User: A tryptophan in a loop of this tail protein is the most distinctive residue of the site. What surrounds it, and how does the nanobody sit there?
Tail protein target: MINYDFGDAAKALQVRLATFITDNAIDIPVKWYGGSGKFTTPDNSAWMRDTITVLDEIQDPCRWKRTEGFYTIDLFYPDDSGINSMYDTAKQLRVLFENQVFANVKCMNVENNPLPDEKPWLRLQLNINFYTEGM
Starting nanobody: QVQLQESGGGLVQAGGSLRLSCAASGSISSIDYMGWYRQAPGKEREFVAAILWTGWTGYADSVKGRFTISRDNAKNTVYLQMNSLKPEDTAVYYCAVRVGDPYGRSYWGQGTQVTVSS

In silico complex, binder last:
Amino acid sequence: MINYDFGDAAKALQVRLATFITDNAIDIPVKWYGGSGKFTTPDNSAWMRDTITVLDEIQDPCRWKRTEGFYTIDLFYPDDSGINSMYDTAKQLRVLFENQVFANVKCMNVENNPLPDEKPWLRLQLNINFYTEGM
Amino acid sequence: QVQLQESGGGLVQAGGSLRLSCAASGSISSIDYMGWYRQAPGKEREFVAAILWTGWTGYADSVKGRFTISRDNAKNTVYLQMNSLKPEDTAVYYCAVRVGDPYGRSYWGQGTQVTVSS
Repeated sequence: MINYDFGDAAKALQVRLATFITDNAIDIPVKWYGGSGKFTTPDNSAWMRDTITVLDEIQDPCRWKRTEGFYTIDLFYPDDSGINSMYDTAKQLRVLFENQVFANVKCMNVENNPLPDEKPWLRLQLNINFYTEGM
Repeated sequence: QVQLQESGGGLVQAGGSLRLSCAASGSISSIDYMGWYRQAPGKEREFVAAILWTGWTGYADSVKGRFTISRDNAKNTVYLQMNSLKPEDTAVYYCAVRVGDPYGRSYWGQGTQVTVSS
């Protein structure tokens, strides 16, 4: 049975990001979706936030199910010096997810959303379109 | 600072089992990620298995079904149960831990040797 559960998709997406940043020594704190503790934003340094949104669940009686959603990563970098590093990180994350298949999650395009900065940080949001499906 | 203490490596015959442990100590408010990596002589370090704060796990394809990662939250300790060992599993195994607060830092153990004899 192909995995169509939202929790399984969230699991795979977060494990993939966490593994990548650990393996590459990207020492940028992450406010994790579903995290259990308070998150303290750093002073004058970069941080990230992830969010998982379910858009559609197609419920086929007994046969086929499809779950679609976005995995959203907000990058926050210092507004006085962080812009090149922010875009370098965003490029790495796009390569990590765009058009990749893992753990029965199929990531499609990655979109940059032009959202307002959150002072004192620059903000760049990546939206990773994904789906899972199975019978 | 966080310090990692790895244990459980050794010599084992093919088809055998080993259990690795990695205990994290120091000033730790939270742990986001605990994982195992390995490096064979002349090869690049590779991902083996990881477990998140939520208990969610991930595995490299080469070990899926044979290795099981688990953690004890009270002890800040991660375990890797390695079953059905093959000579190809021979490597130095490294523990990696990511602390989520205050700095989002990754810490690495010194490694423990696992040798699987044919």

Reply: The tryptophan is target W32, in a loop region running from I26 to P42, beside a helical face spanning G7 to D23. Binder residues are numbered sequentially, without an antibody scheme. The structures and the binding outcomes are all computational predictions, not measured in any experiment.

Binder D32 hydrogen bonds to target W32, and binder W53 rests against the same residue. Binder Y33, L52 and W56 lie along the helical face, while R45 forms a salt bridge with target D23. In CDR3, R98 and S106 hydrogen bond to the target's I26 to I28 stretch. Each variant is compared with the parent sequence, the best design up to that point.

User: What does L52D do in CDR2?

Reply: It scores far below the parent sequence. Binder L52 packs against target Q14 and V15, and with aspartate the nanobody has no reliable placement. A short, charged side chain probably pays to shed water here while covering the valine poorly.

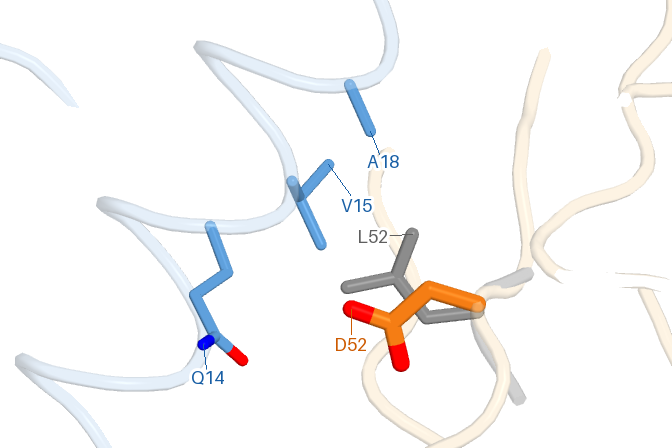
L52D overlaid on the earlier pose near target Q14, V15 and A18, with the old side chain gray, the new one orange and target residues blue. Only one of the repeated predictions is pictured each time, with dashes for its possible hydrogen bonds; some don't hold up in repeat predictions, and the text doesn't count them.

User: And S106G in CDR3?

Reply: This variant is predicted to bind worse. Binder S106 hydrogen bonds to target D27 through its backbone, and the glycine version gives an uncertain pose. Glycine could make the same bond, so the cost may come from a looser CDR3.

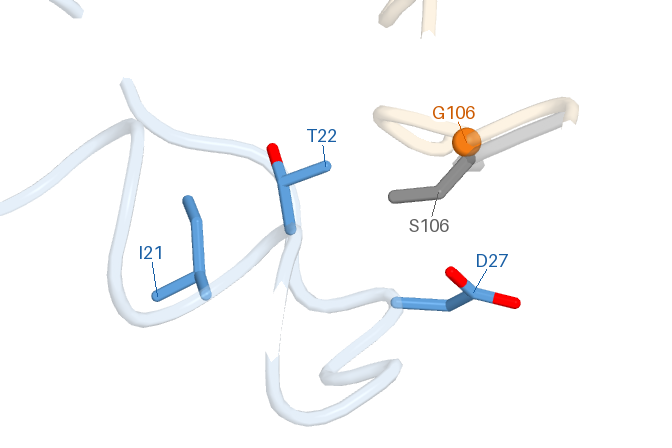
S106G with target I21, T22 and D27.

User: What about D32E in CDR1?

Reply: The calculation favors it, and D32E enters the parent sequence. Glutamate keeps the hydrogen bond to target W32 and also packs against that residue. Its extra methylene plausibly lets it lie along the ring while the carboxylate still accepts the bond. Elsewhere, binder Y103 gains contact with target P42.

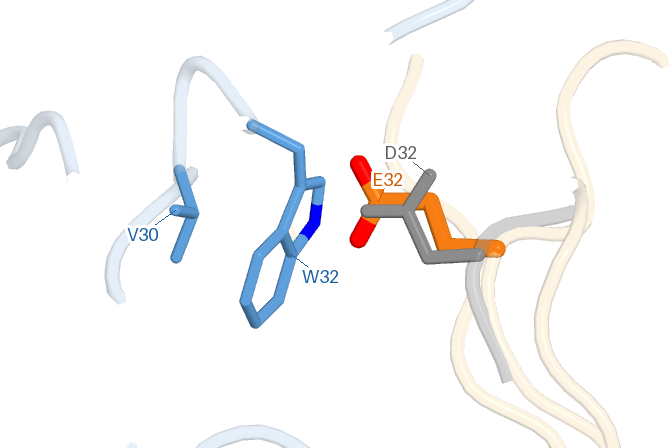
D32E with target V30 and W32.

User: How does W53V in CDR2 fare?

Reply: It is predicted to bind much worse. In the current parent sequence, binder W53 lies against target W32 and G35, whereas valine makes no lasting contact. The broad indole probably spans a gap that valine cannot. Binder Y103 also loses target P42, and S106 loses its bond to D27, suggesting a disturbance that extends to CDR3.

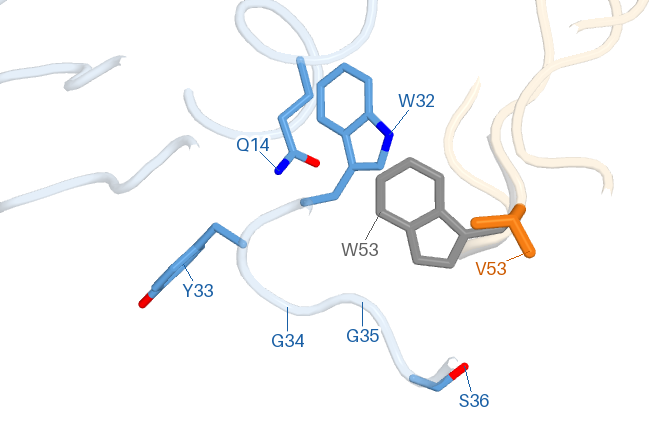
W53V with target Q14 and the loop from W32 to S36.

User: What happens with S106P?

Reply: The calculation strongly disfavors it. Binder S106 now touches target T22 as well as bonding to D27, and proline leaves the complex without a dependable pose. Proline has no backbone NH and restricts the chain's angles, either of which could upset this part of CDR3.

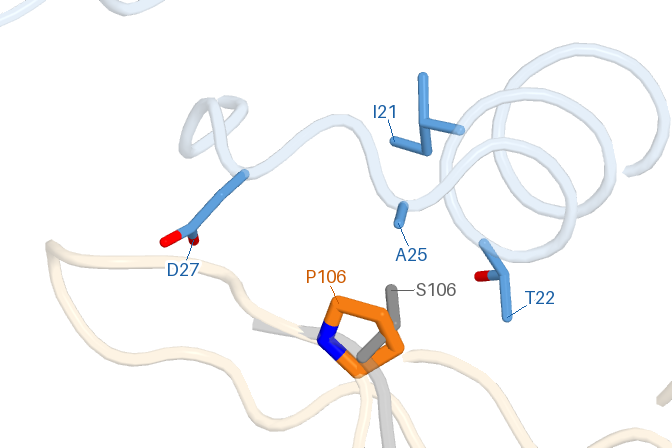
S106P with target I21, T22, A25 and D27.

User: And E32I?

Reply: The variant scores far below its parent sequence. Binder E32 offers target W32 both packing and a hydrogen bond, while the isoleucine model finds no clear binding position. Isoleucine is branched near the backbone and cannot accept that bond, so hydrophobic surface alone seems a poor replacement.

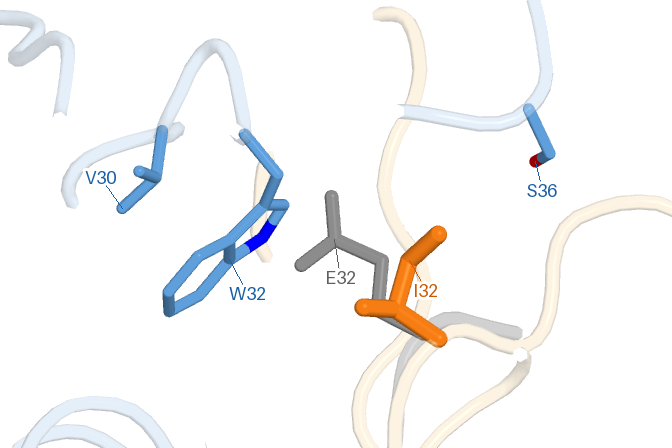
E32I with target V30, W32 and S36.

User: What does L52Y give?

Reply: Predicted binding is much worse. Leucine's fit against target Q14 and V15 gives way to a pose that cannot be trusted. The long, rigid ring may crowd the helix. Together with L52D, this suggests that both size and polarity matter at binder position 52.

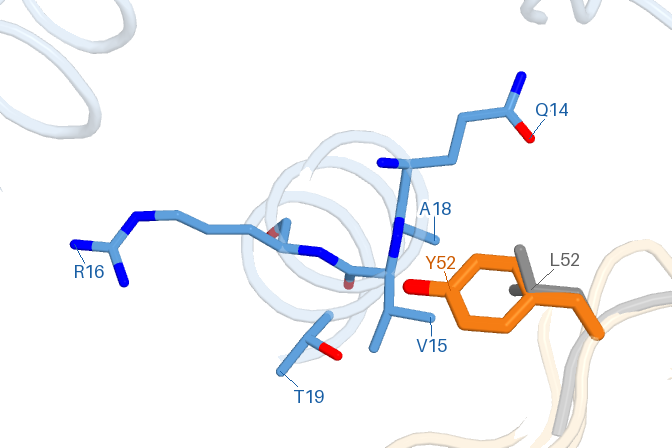
L52Y overlaid on the earlier pose near target Q14, V15, R16, A18 and T19.

User: How about G104L in CDR3?

Reply: It scores below the parent sequence. Binder G104 only grazes target D27, I28 and P29, and leucine packs onto P29. However, binder Y103 loses target P42 and framework W108 loses target T22. Accommodating this particular side chain may shift the loop at a cost greater than the new contact is worth.

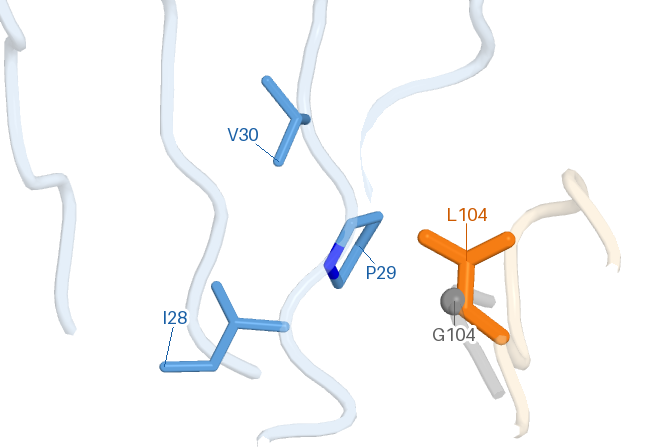
G104L with target I28, P29 and V30.

User: What about P102G/Y103R, also in CDR3?

Reply: The pair is predicted to bind better, and both substitutions are carried forward. Binder P102 brushes target T40, and glycine brushes P29, F39 and T40. Binder Y103 packs against target P29 and P42, while arginine only skims D27 and P29. Binder S106 also loses its packing on T22.

These contacts do not explain the gain. A more flexible turn or a positive charge near target D27 might help, but neither substitution can be credited alone.

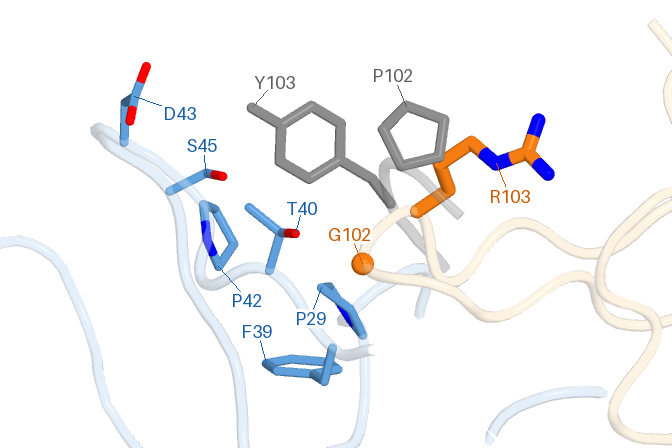
P102G/Y103R with target P29, F39, T40, P42, D43 and S45.

User: What is the effect of T57Q in CDR2?

Reply: It scores about level with the parent sequence, so T57 stays. Threonine and glutamine both make only glancing contact with target K11 and V15. The position appears to lie at the rim, where a longer polar side chain has little to engage.

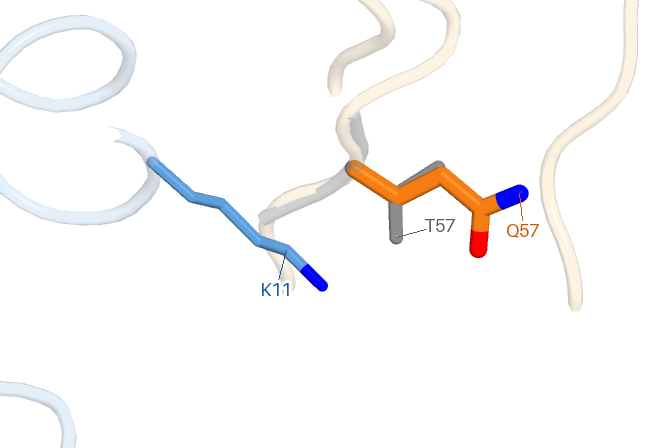
T57Q with target K11.

User: And L52I?

Reply: Predicted binding is essentially unchanged, and L52 is retained. Isoleucine keeps the packing on target V15 but gives up Q14, which binder W53 now contacts. Set beside aspartate and tyrosine, this points to a preference for a medium aliphatic side chain, with some freedom in its branching.

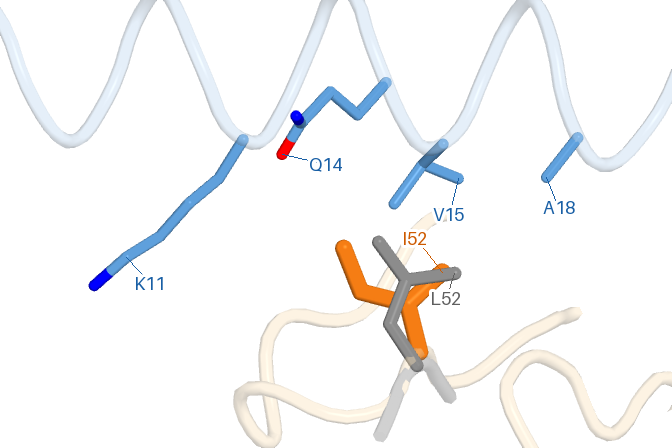
L52I with target K11, Q14, V15 and A18.

User: What does T57D do?

Reply: The calculation has no real preference, and the parent sequence keeps threonine. Aspartate turns a marginal contact with target K11 into a salt bridge. Such pairs often add little at an exposed edge, where water already solvates both charges, and that may be the case here.

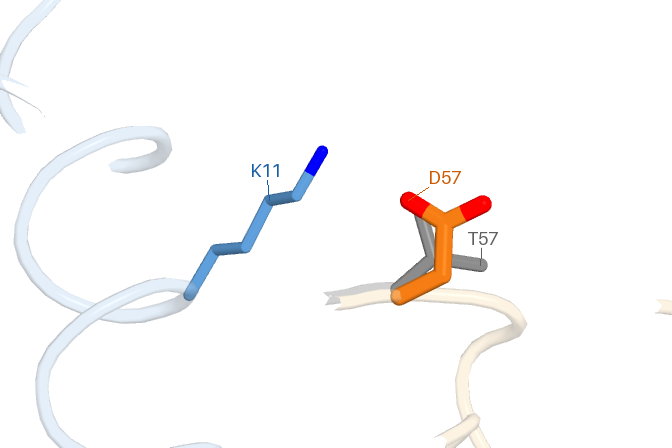
T57D with target K11.

User: How does Y33N/D101N fare, in CDR1 and CDR3?

Reply: It is strongly disfavored by the calculation. Binder Y33 covers target A18, T19 and T22 and hydrogen bonds to T19, while binder D101 sits at the fringe of target K38. With both replaced, the model cannot settle on a pose. Losing the tyrosine ring is the likelier cause, but removing a negative charge near K38 could contribute, and the pair does not separate the two.

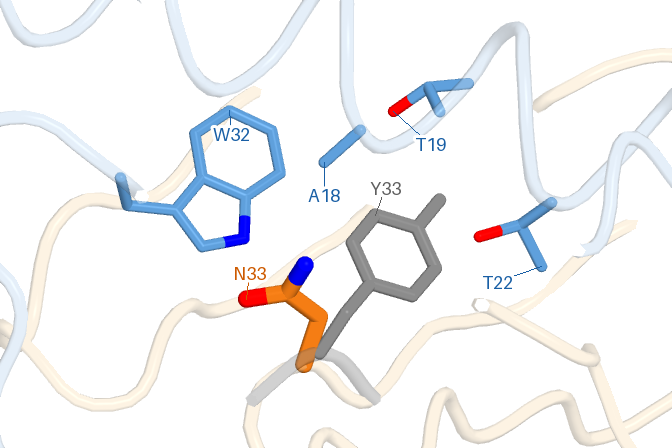
Y33N, from Y33N/D101N, overlaid on the earlier pose near target A18, T19, T22 and W32.

User: What about T54N in CDR2?

Reply: This variant scores above the parent sequence and replaces it. Binder T54 has no consistent contact with the target, and asparagine just reaches target Q14. So light a touch hardly explains the improvement. Asparagine often suits tight turns, so it might steady the loop that carries W53.

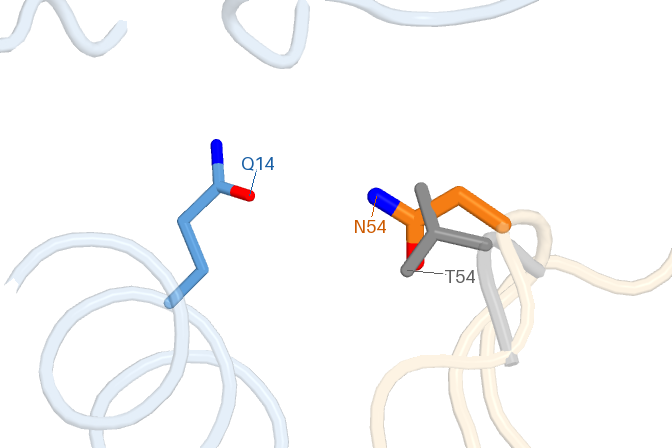
T54N with target Q14.

User: And S106R?

Reply: It is predicted to bind far worse. In this parent sequence, binder S106 lightly touches target I21, T22 and D27. Arginine hydrogen bonds to the backbone of T22 and D23 and packs against T22 and A25, but binder W108 loses its contact with T22. The long side chain may be intruding on its neighbor's space. Given the glycine and proline results, serine seems to offer a useful combination of small size and ordinary backbone behavior.

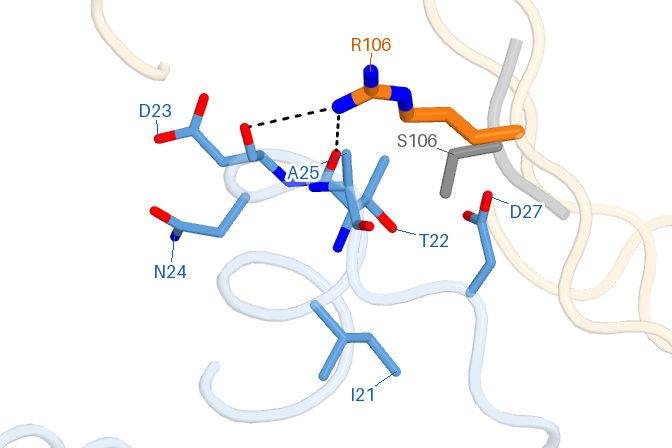
S106R with target I21 through A25 and D27.

User: What happens with G104K?

Reply: It scores about the same, so G104 remains. Glycine skims target I26 through P29, and lysine skims only D27. Binder R105 gains a backbone hydrogen bond to D27 and packing on P29, and S106 bonds to D27, while W108 loses T22. The changes seem to cancel. G104L also loses that W108 contact, in a different parent sequence, so neither this loss nor bulk alone seems to account for leucine's result.

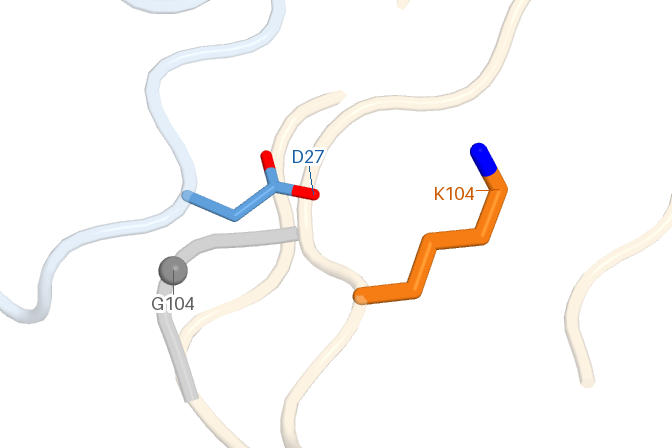
G104K near target D27, with the old binder overlaid on the new pose.

User: Which design is best overall?

Reply: The one carrying D32E/T54N/P102G/Y103R. It is predicted to bind far better than the starting nanobody, and its interface is modeled with confidence.
Final sequence: QVQLQESGGGLVQAGGSLRLSCAASGSISSIEYMGWYRQAPGKEREFVAAILWNGWTGYADSVKGRFTISRDNAKNTVYLQMNSLKPEDTAVYYCAVRVGDGRGRSYWGQGTQVTVSS

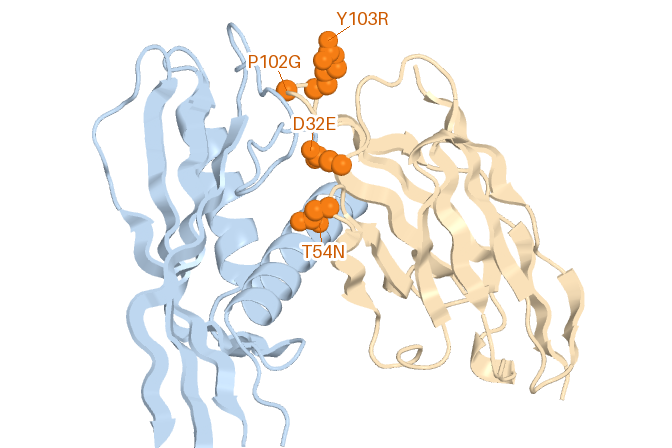
The final complex, with the target pale blue, the binder pale orange and side chains that differ from the start as orange spheres.

User: What does this target want from a binder?

Reply: Around target W32, the predictions favor a hydrogen bond acceptor with some reach, binder E32, beside a broad aromatic, binder W53, which also covers target G34 to S36. Along the helix they favor leucine or isoleucine at binder 52 against V15, and probably tyrosine at binder 33 over A18, T19 and T22.

Other contacts support the final model, though no variant probes them directly. Binder W56 packs on target A10 and K11, Y37 and F47 meet T19, R45 pairs with D23, and W108 rests on T22 and D23. Binder R98 packs on I21 and bonds to the backbone of I26 and I28.

Away from those main contacts, the calculation prefers N54, the G102/R103 pair and serine at binder 106, and is indifferent among the polar residues tried at 57. It disfavors isoleucine at 32, aspartate or tyrosine at 52, valine at 53, leucine at 104, the N33/N101 pair, and glycine, proline or arginine at 106. A new contact at the rim is no assurance of better predicted binding, so the predictions favor first preserving the fit around target W32 and along the helix.